A β-strand with an exposed edge poses a particular chemical problem: its backbone offers hydrogen bonds to any chain that lines up beside it, but the partner must also accommodate the side chains around it. In this DUF3301 domain-containing protein from Alphaproteobacteria, such a strand lay near a helix and a glycine-rich loop, presenting a mix of greasy and charged groups.

The target sequence: MELTAIGVLLGIGWVWYASMKAREKCHDTARDLCERMGVQLVDDTVSLSHLGIQRNGEGRLVFRRVYEFRYLDAEWILRDGTIILVGYTLESCLVHGQGAYH

The starting binder, a 126-residue nanobody: QVQLQESGGGLVQAGGSLRLSCAASGNTDGINLMGWYRQAPGKERELVASIIIDGVTMYADSVKGRFTISRDNAKNTVYLQMNSLKPEDTAVYYCAANKGDPYLVYTRTGRGIDYWGQGTQVTVSS

Every structure and every effect on binding described here came from computation, and none was measured. Residues are numbered sequentially along each chain, not by an antibody scheme.

In the starting model, the binder's CDR3 paired with the target strand through backbone hydrogen bonds to E91, C93 and V95, while CDR2 leaned on the helix. Each step made one change to the binder and was compared with the reference, the best design up to that point.

The first step was P102I, replacing a CDR3 proline that rested against the target's L94 and H96. It underperformed in silico. No reliable binding geometry emerged, so any reason is a guess, but proline's ring restricts the backbone and may have held the loop in shape.

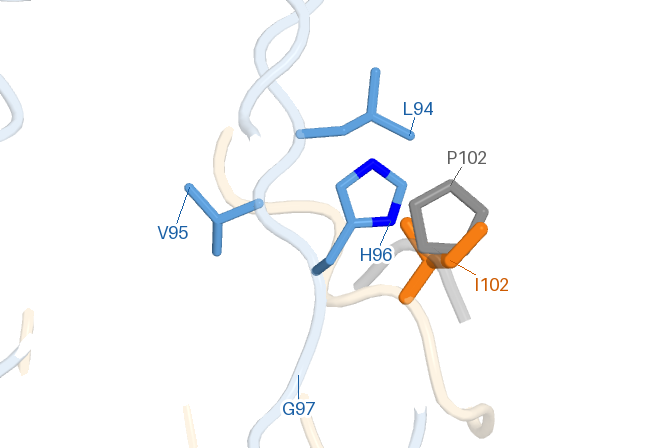
P102I beside target L94, V95, H96 and G97, with the old side chain gray, the new one orange and target residues blue. Only one of the repeated predictions is pictured each time, with dashes for its possible hydrogen bonds; the discussion ignores those that don't recur across predictions.

L104G removed a side chain that lay against the target's L94. This was expected to reduce affinity sharply. The complex could not be modelled with confidence; glycine probably gave up a hydrophobic contact while loosening the paired segment.

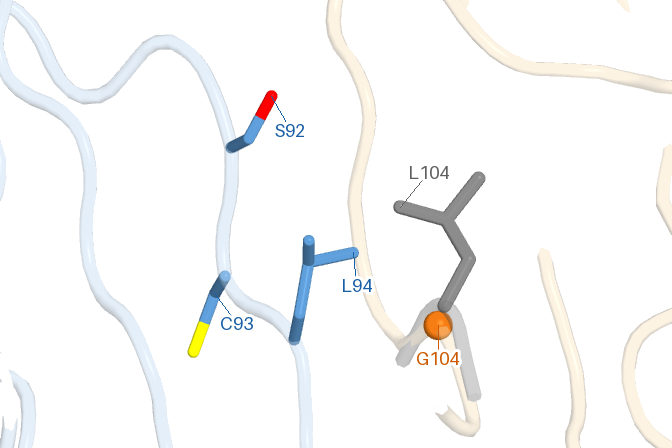
L104G with target S92, C93 and L94.

Y106I changed a tyrosine that contacted the target's L90 and E91 and hydrogen-bonded to C93 through its backbone. The change was expected to hurt. Its placement was uncertain too, though the result suggested that hydrophobicity alone could not replace the broad ring.

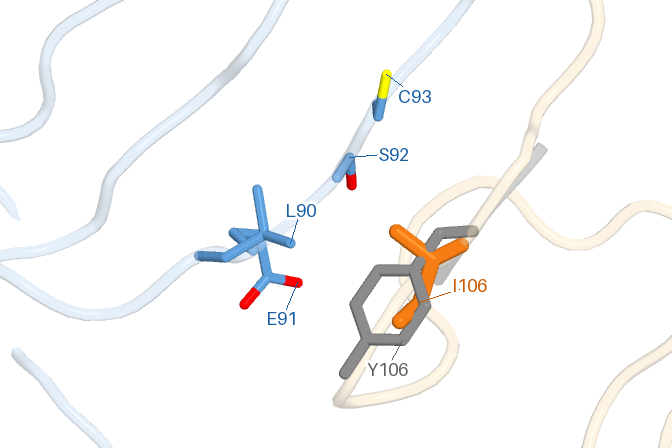
Y106I with target L90 through C93.

P102S put a small polar residue where proline met the target's L94 and H96. The design underperformed in silico. Serine only grazed target V95 and H96, and the hydrogen bond from binder D101 to target G97 disappeared, consistent with proline positioning its neighbour.

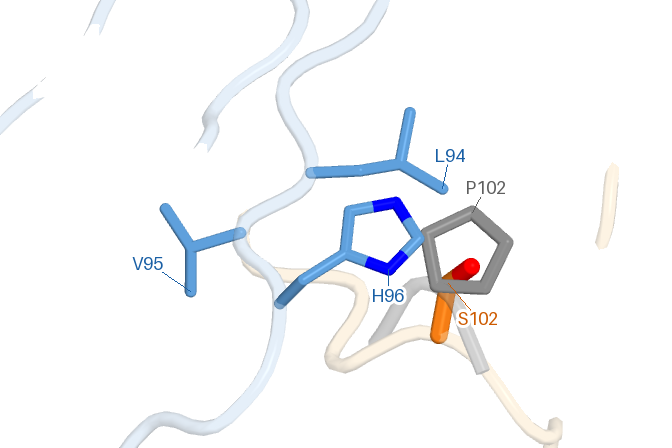
P102S with target L94, V95 and H96.

Y106S traded the ring lying against the target's L90 and E91 for a short hydroxyl-bearing side chain. It was expected to reduce affinity. There was no dependable model to inspect, but with isoleucine also falling short, the position seemed to favor tyrosine's size or flat shape.

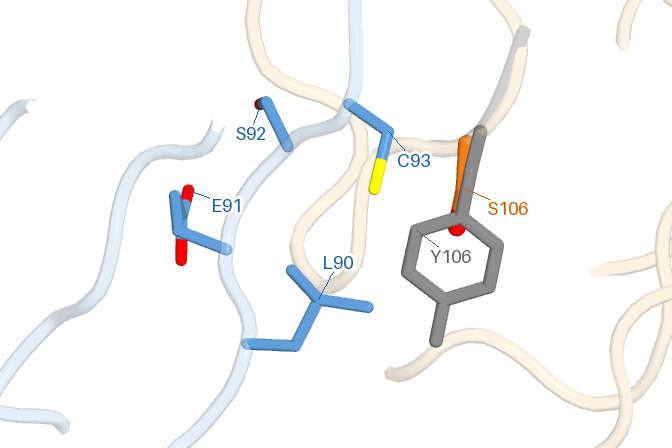
Y106S with target L90 through C93.

L104V shortened the leucine touching the target's L94 by one carbon. In silico, it matched the reference, which stayed in place. Valine kept that contact, and binder Y106 picked up target S92. A smaller hydrophobic group apparently sufficed, and valine is well suited to strands.

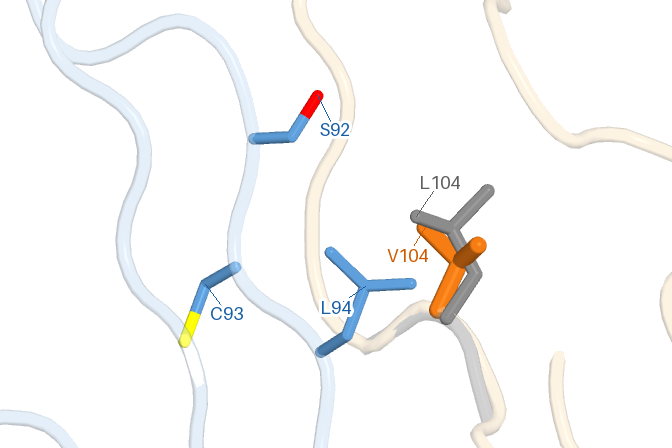
L104V with target S92, C93 and L94.

T107N altered a threonine that only brushed the target's E91 and S92. Predicted binding was essentially unchanged. Asparagine made the same faint contacts, suggesting that neither side chain contributed much.

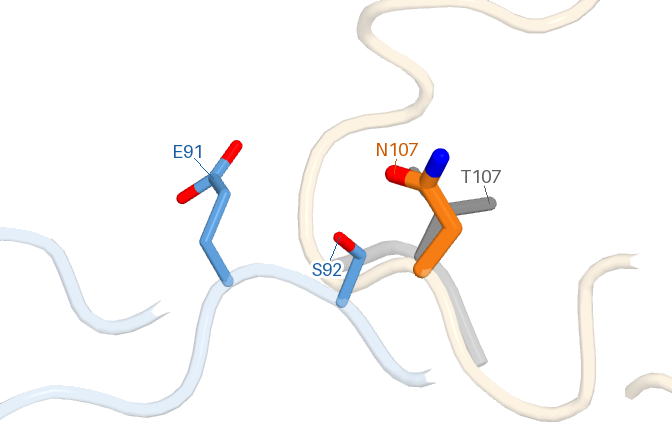
T107N with target E91 and S92.

In CDR2, D54N neutralized an aspartate that had minimal contact with the target's Q98. It was expected to make little difference. Asparagine skimmed target M37 instead, and losing the charge brought no evident benefit.

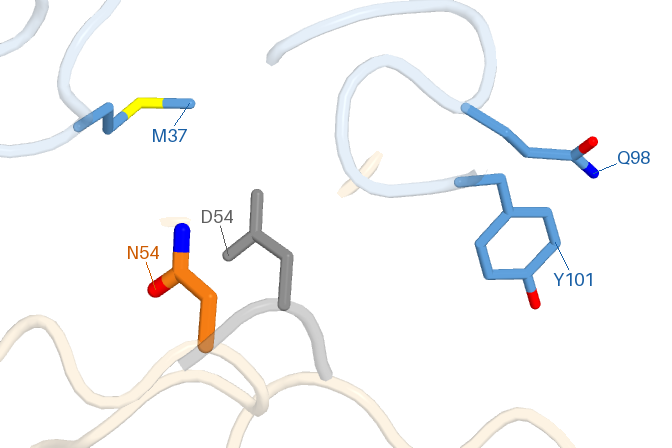
D54N with target M37, Q98 and Y101.

D54A cut the same aspartate, at the fringe of the target's Q98, back to a methyl group. This was expected to help, and it became the reference. Alanine had no persistent target contact, although a potentially repulsive approach between binder K64 and target R36 vanished. The contacts offered no clear explanation. Since asparagine had been neutral, shedding a larger polar group may have mattered more than shedding charge.

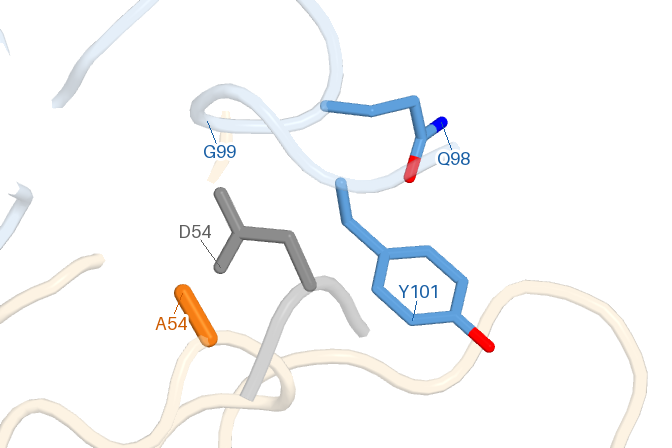
D54A with target Q98, G99 and Y101.

V105W enlarged a valine that touched the target's L33, C93 and V95 and made a backbone hydrogen bond with C93. The design outperformed the reference in silico and replaced it, so D54A/V105W was carried forward. Tryptophan kept those interactions and also reached target C34, M37 and Y71. Binder I52 gained contact with target M37, and binder M58 with target L33 and R36. The large indole probably filled a hydrophobic hollow between helix and strand that valine had only partly occupied.

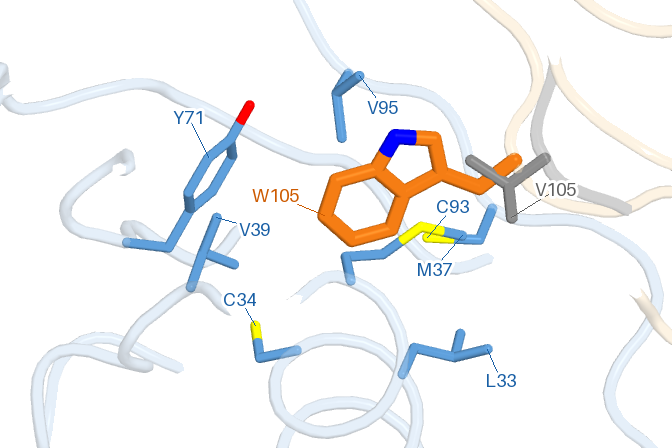
V105W with target L33, C34, M37, V39, Y71, C93 and V95.

V56K introduced a positive charge where valine nestled against the target's R36 and M37. It was expected to hurt badly. Lysine hardly reached M37, binder T57 lost its backbone hydrogen bond to R36, and binder I52 and W105 lost target M37 and Y71, respectively. Repulsion from the arginine, together with lost hydrophobic contact, plausibly pushed CDR2 off the helix.

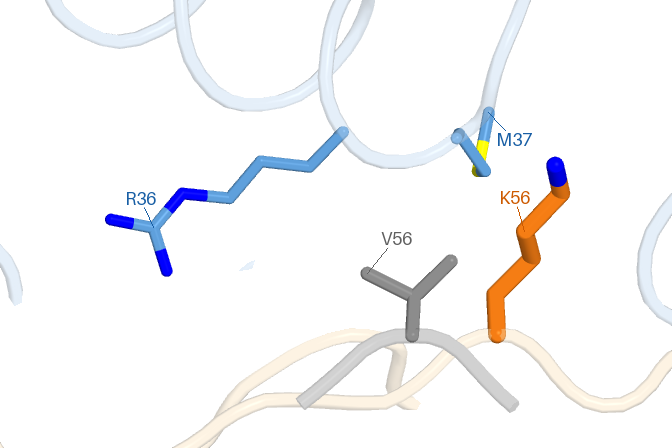
V56K with target R36 and M37.

Y103N replaced a tyrosine that paired with the backbone of the target's V95, lay against Q98 and hydrogen-bonded to the backbones of Q98 and G99. It underperformed by a wide margin in silico. Asparagine kept the pairing, contacted V95 and H96, and hydrogen-bonded to H96. Binder Y106 gained contacts, but I52 and M58 each lost one with the helix, and D101 lost its bond to target G97. The short amide may have drawn the loop into a less favorable position.

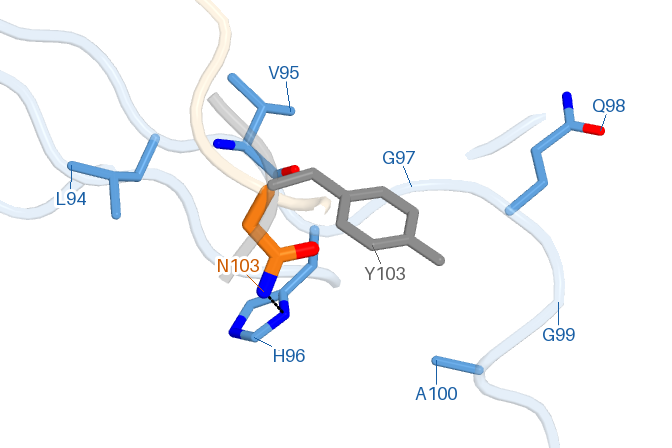
Y103N with target L94 through A100.

W105F put a smaller aromatic in place of the tryptophan spanning the target's L33, C34, M37, Y71, C93 and V95. A steep drop in affinity was predicted. Phenylalanine retained only L33 and C93, including the backbone bond, and binder I52 lost target M37. Aromatic character was apparently insufficient without the indole's reach.

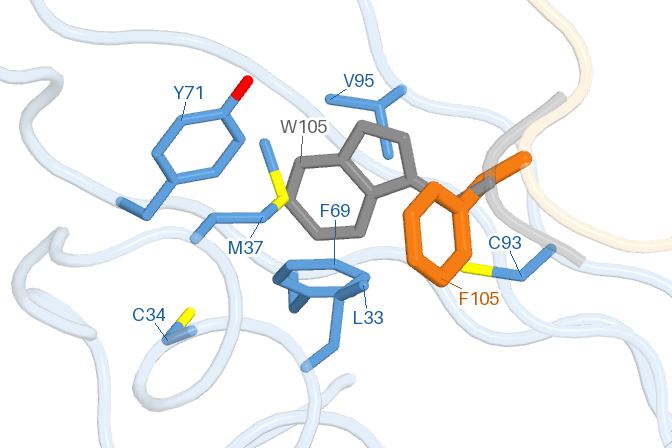
W105F with target L33, C34, M37, F69, Y71, C93 and V95.

P102S was then tried on the D54A/V105W reference, where proline still contacted the target's L94 and H96. Once more it was expected to hurt. Serine made only glancing contact with target L94 and V95, and binder D101 again lost its bond to target G97, supporting a loop-shaping role for proline in both backgrounds.

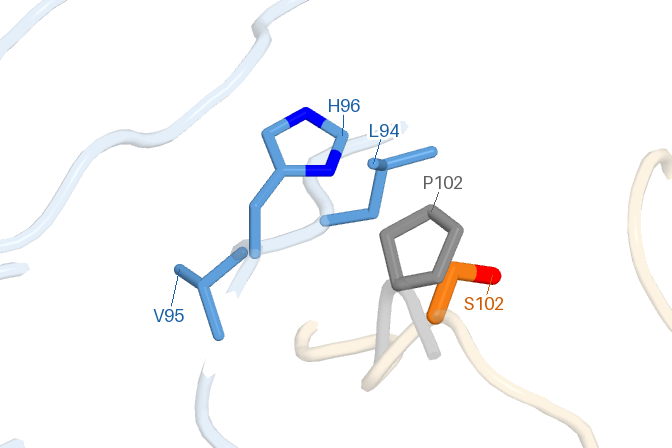
P102S with target L94, V95 and H96.

R111I removed a positive charge that sat near the target's R64. It performed about as well as the reference in silico and was not kept. Isoleucine settled against target E91. Relieving the like-charge pairing might seem useful, but perhaps solvent had already screened it.

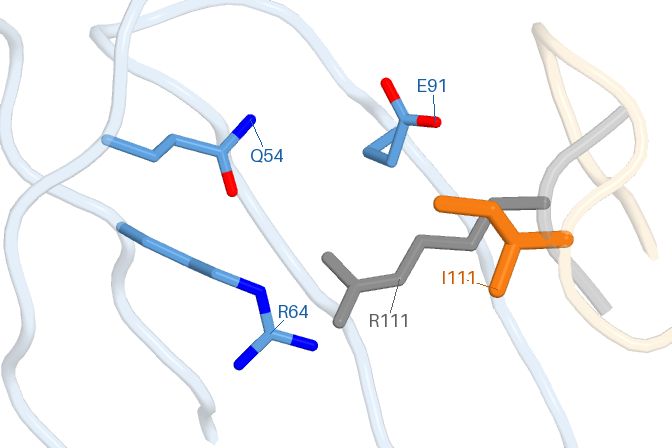
R111I with target Q54, R64 and E91.

L104R placed a long, charged side chain where leucine met the target's L94. This was expected to reduce affinity greatly. Arginine still touched L94, so the contacts alone did not explain the drop. Given that valine was tolerated, holding a charge against this greasy surface was a likely cost.

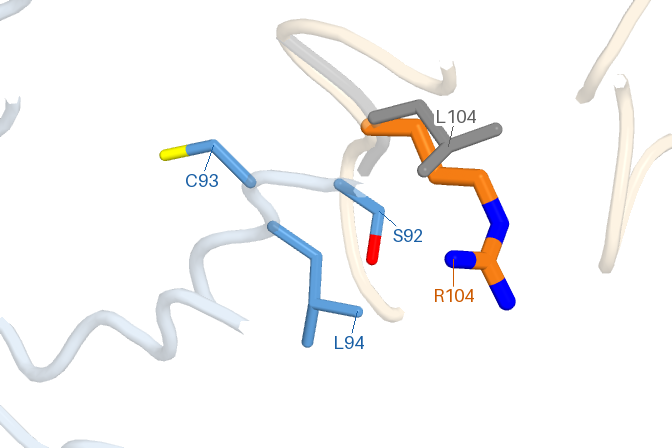
L104R with target S92, C93 and L94.

Y103Q swapped an amide for the tyrosine that engaged the target's V95, Q98 and G99. It was expected neither to help nor to hurt appreciably, and the reference stood. Glutamine kept only the backbone pairing with V95. Tyrosine's bonds to the target loop therefore looked dispensable, and asparagine's poor showing more likely reflected its own shorter geometry than the missing ring.

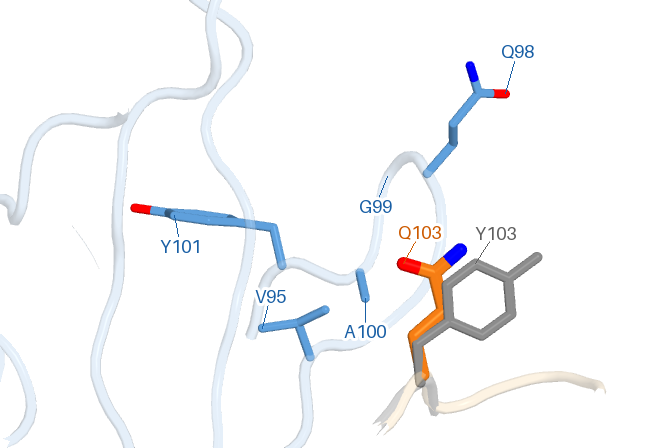
Y103Q with target V95, Q98, G99, A100 and Y101.

The best design overall was D54A/V105W, which far outperformed the starting nanobody in silico, although its interface was predicted with only moderate confidence.

Its sequence: QVQLQESGGGLVQAGGSLRLSCAASGNTDGINLMGWYRQAPGKERELVASIIIAGVTMYADSVKGRFTISRDNAKNTVYLQMNSLKPEDTAVYYCAANKGDPYLWYTRTGRGIDYWGQGTQVTVSS

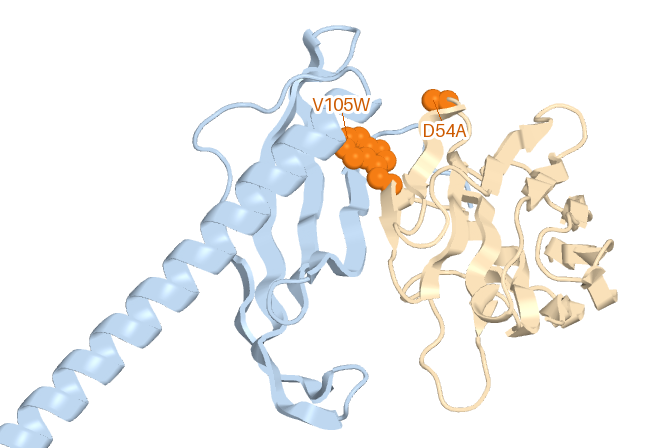
The final complex, with the target pale blue, the binder pale orange and the side chains changed from the start as orange spheres.

For this target, the predictions favored a CDR3 that paired along the exposed strand, with binder positions 103, 105, 106 and 108 making backbone hydrogen bonds and R108 adding a salt bridge to target E91. On that scaffold, they favored tryptophan at binder position 105 to bridge strand and helix, proline at 102, a compact hydrophobic residue such as leucine or valine at 104, and tyrosine at 106. In CDR2, they favored valine at 56 against target R36 and M37, and a small alanine at 54.

Binder positions 107 and 111 tolerated the changes tried, and 103 accepted tyrosine or glutamine. The predictions argued against asparagine at 103, glycine at 104, replacing the proline, shrinking the rings at 105 or 106, and placing a positive charge against the target's L94 or beside its R36.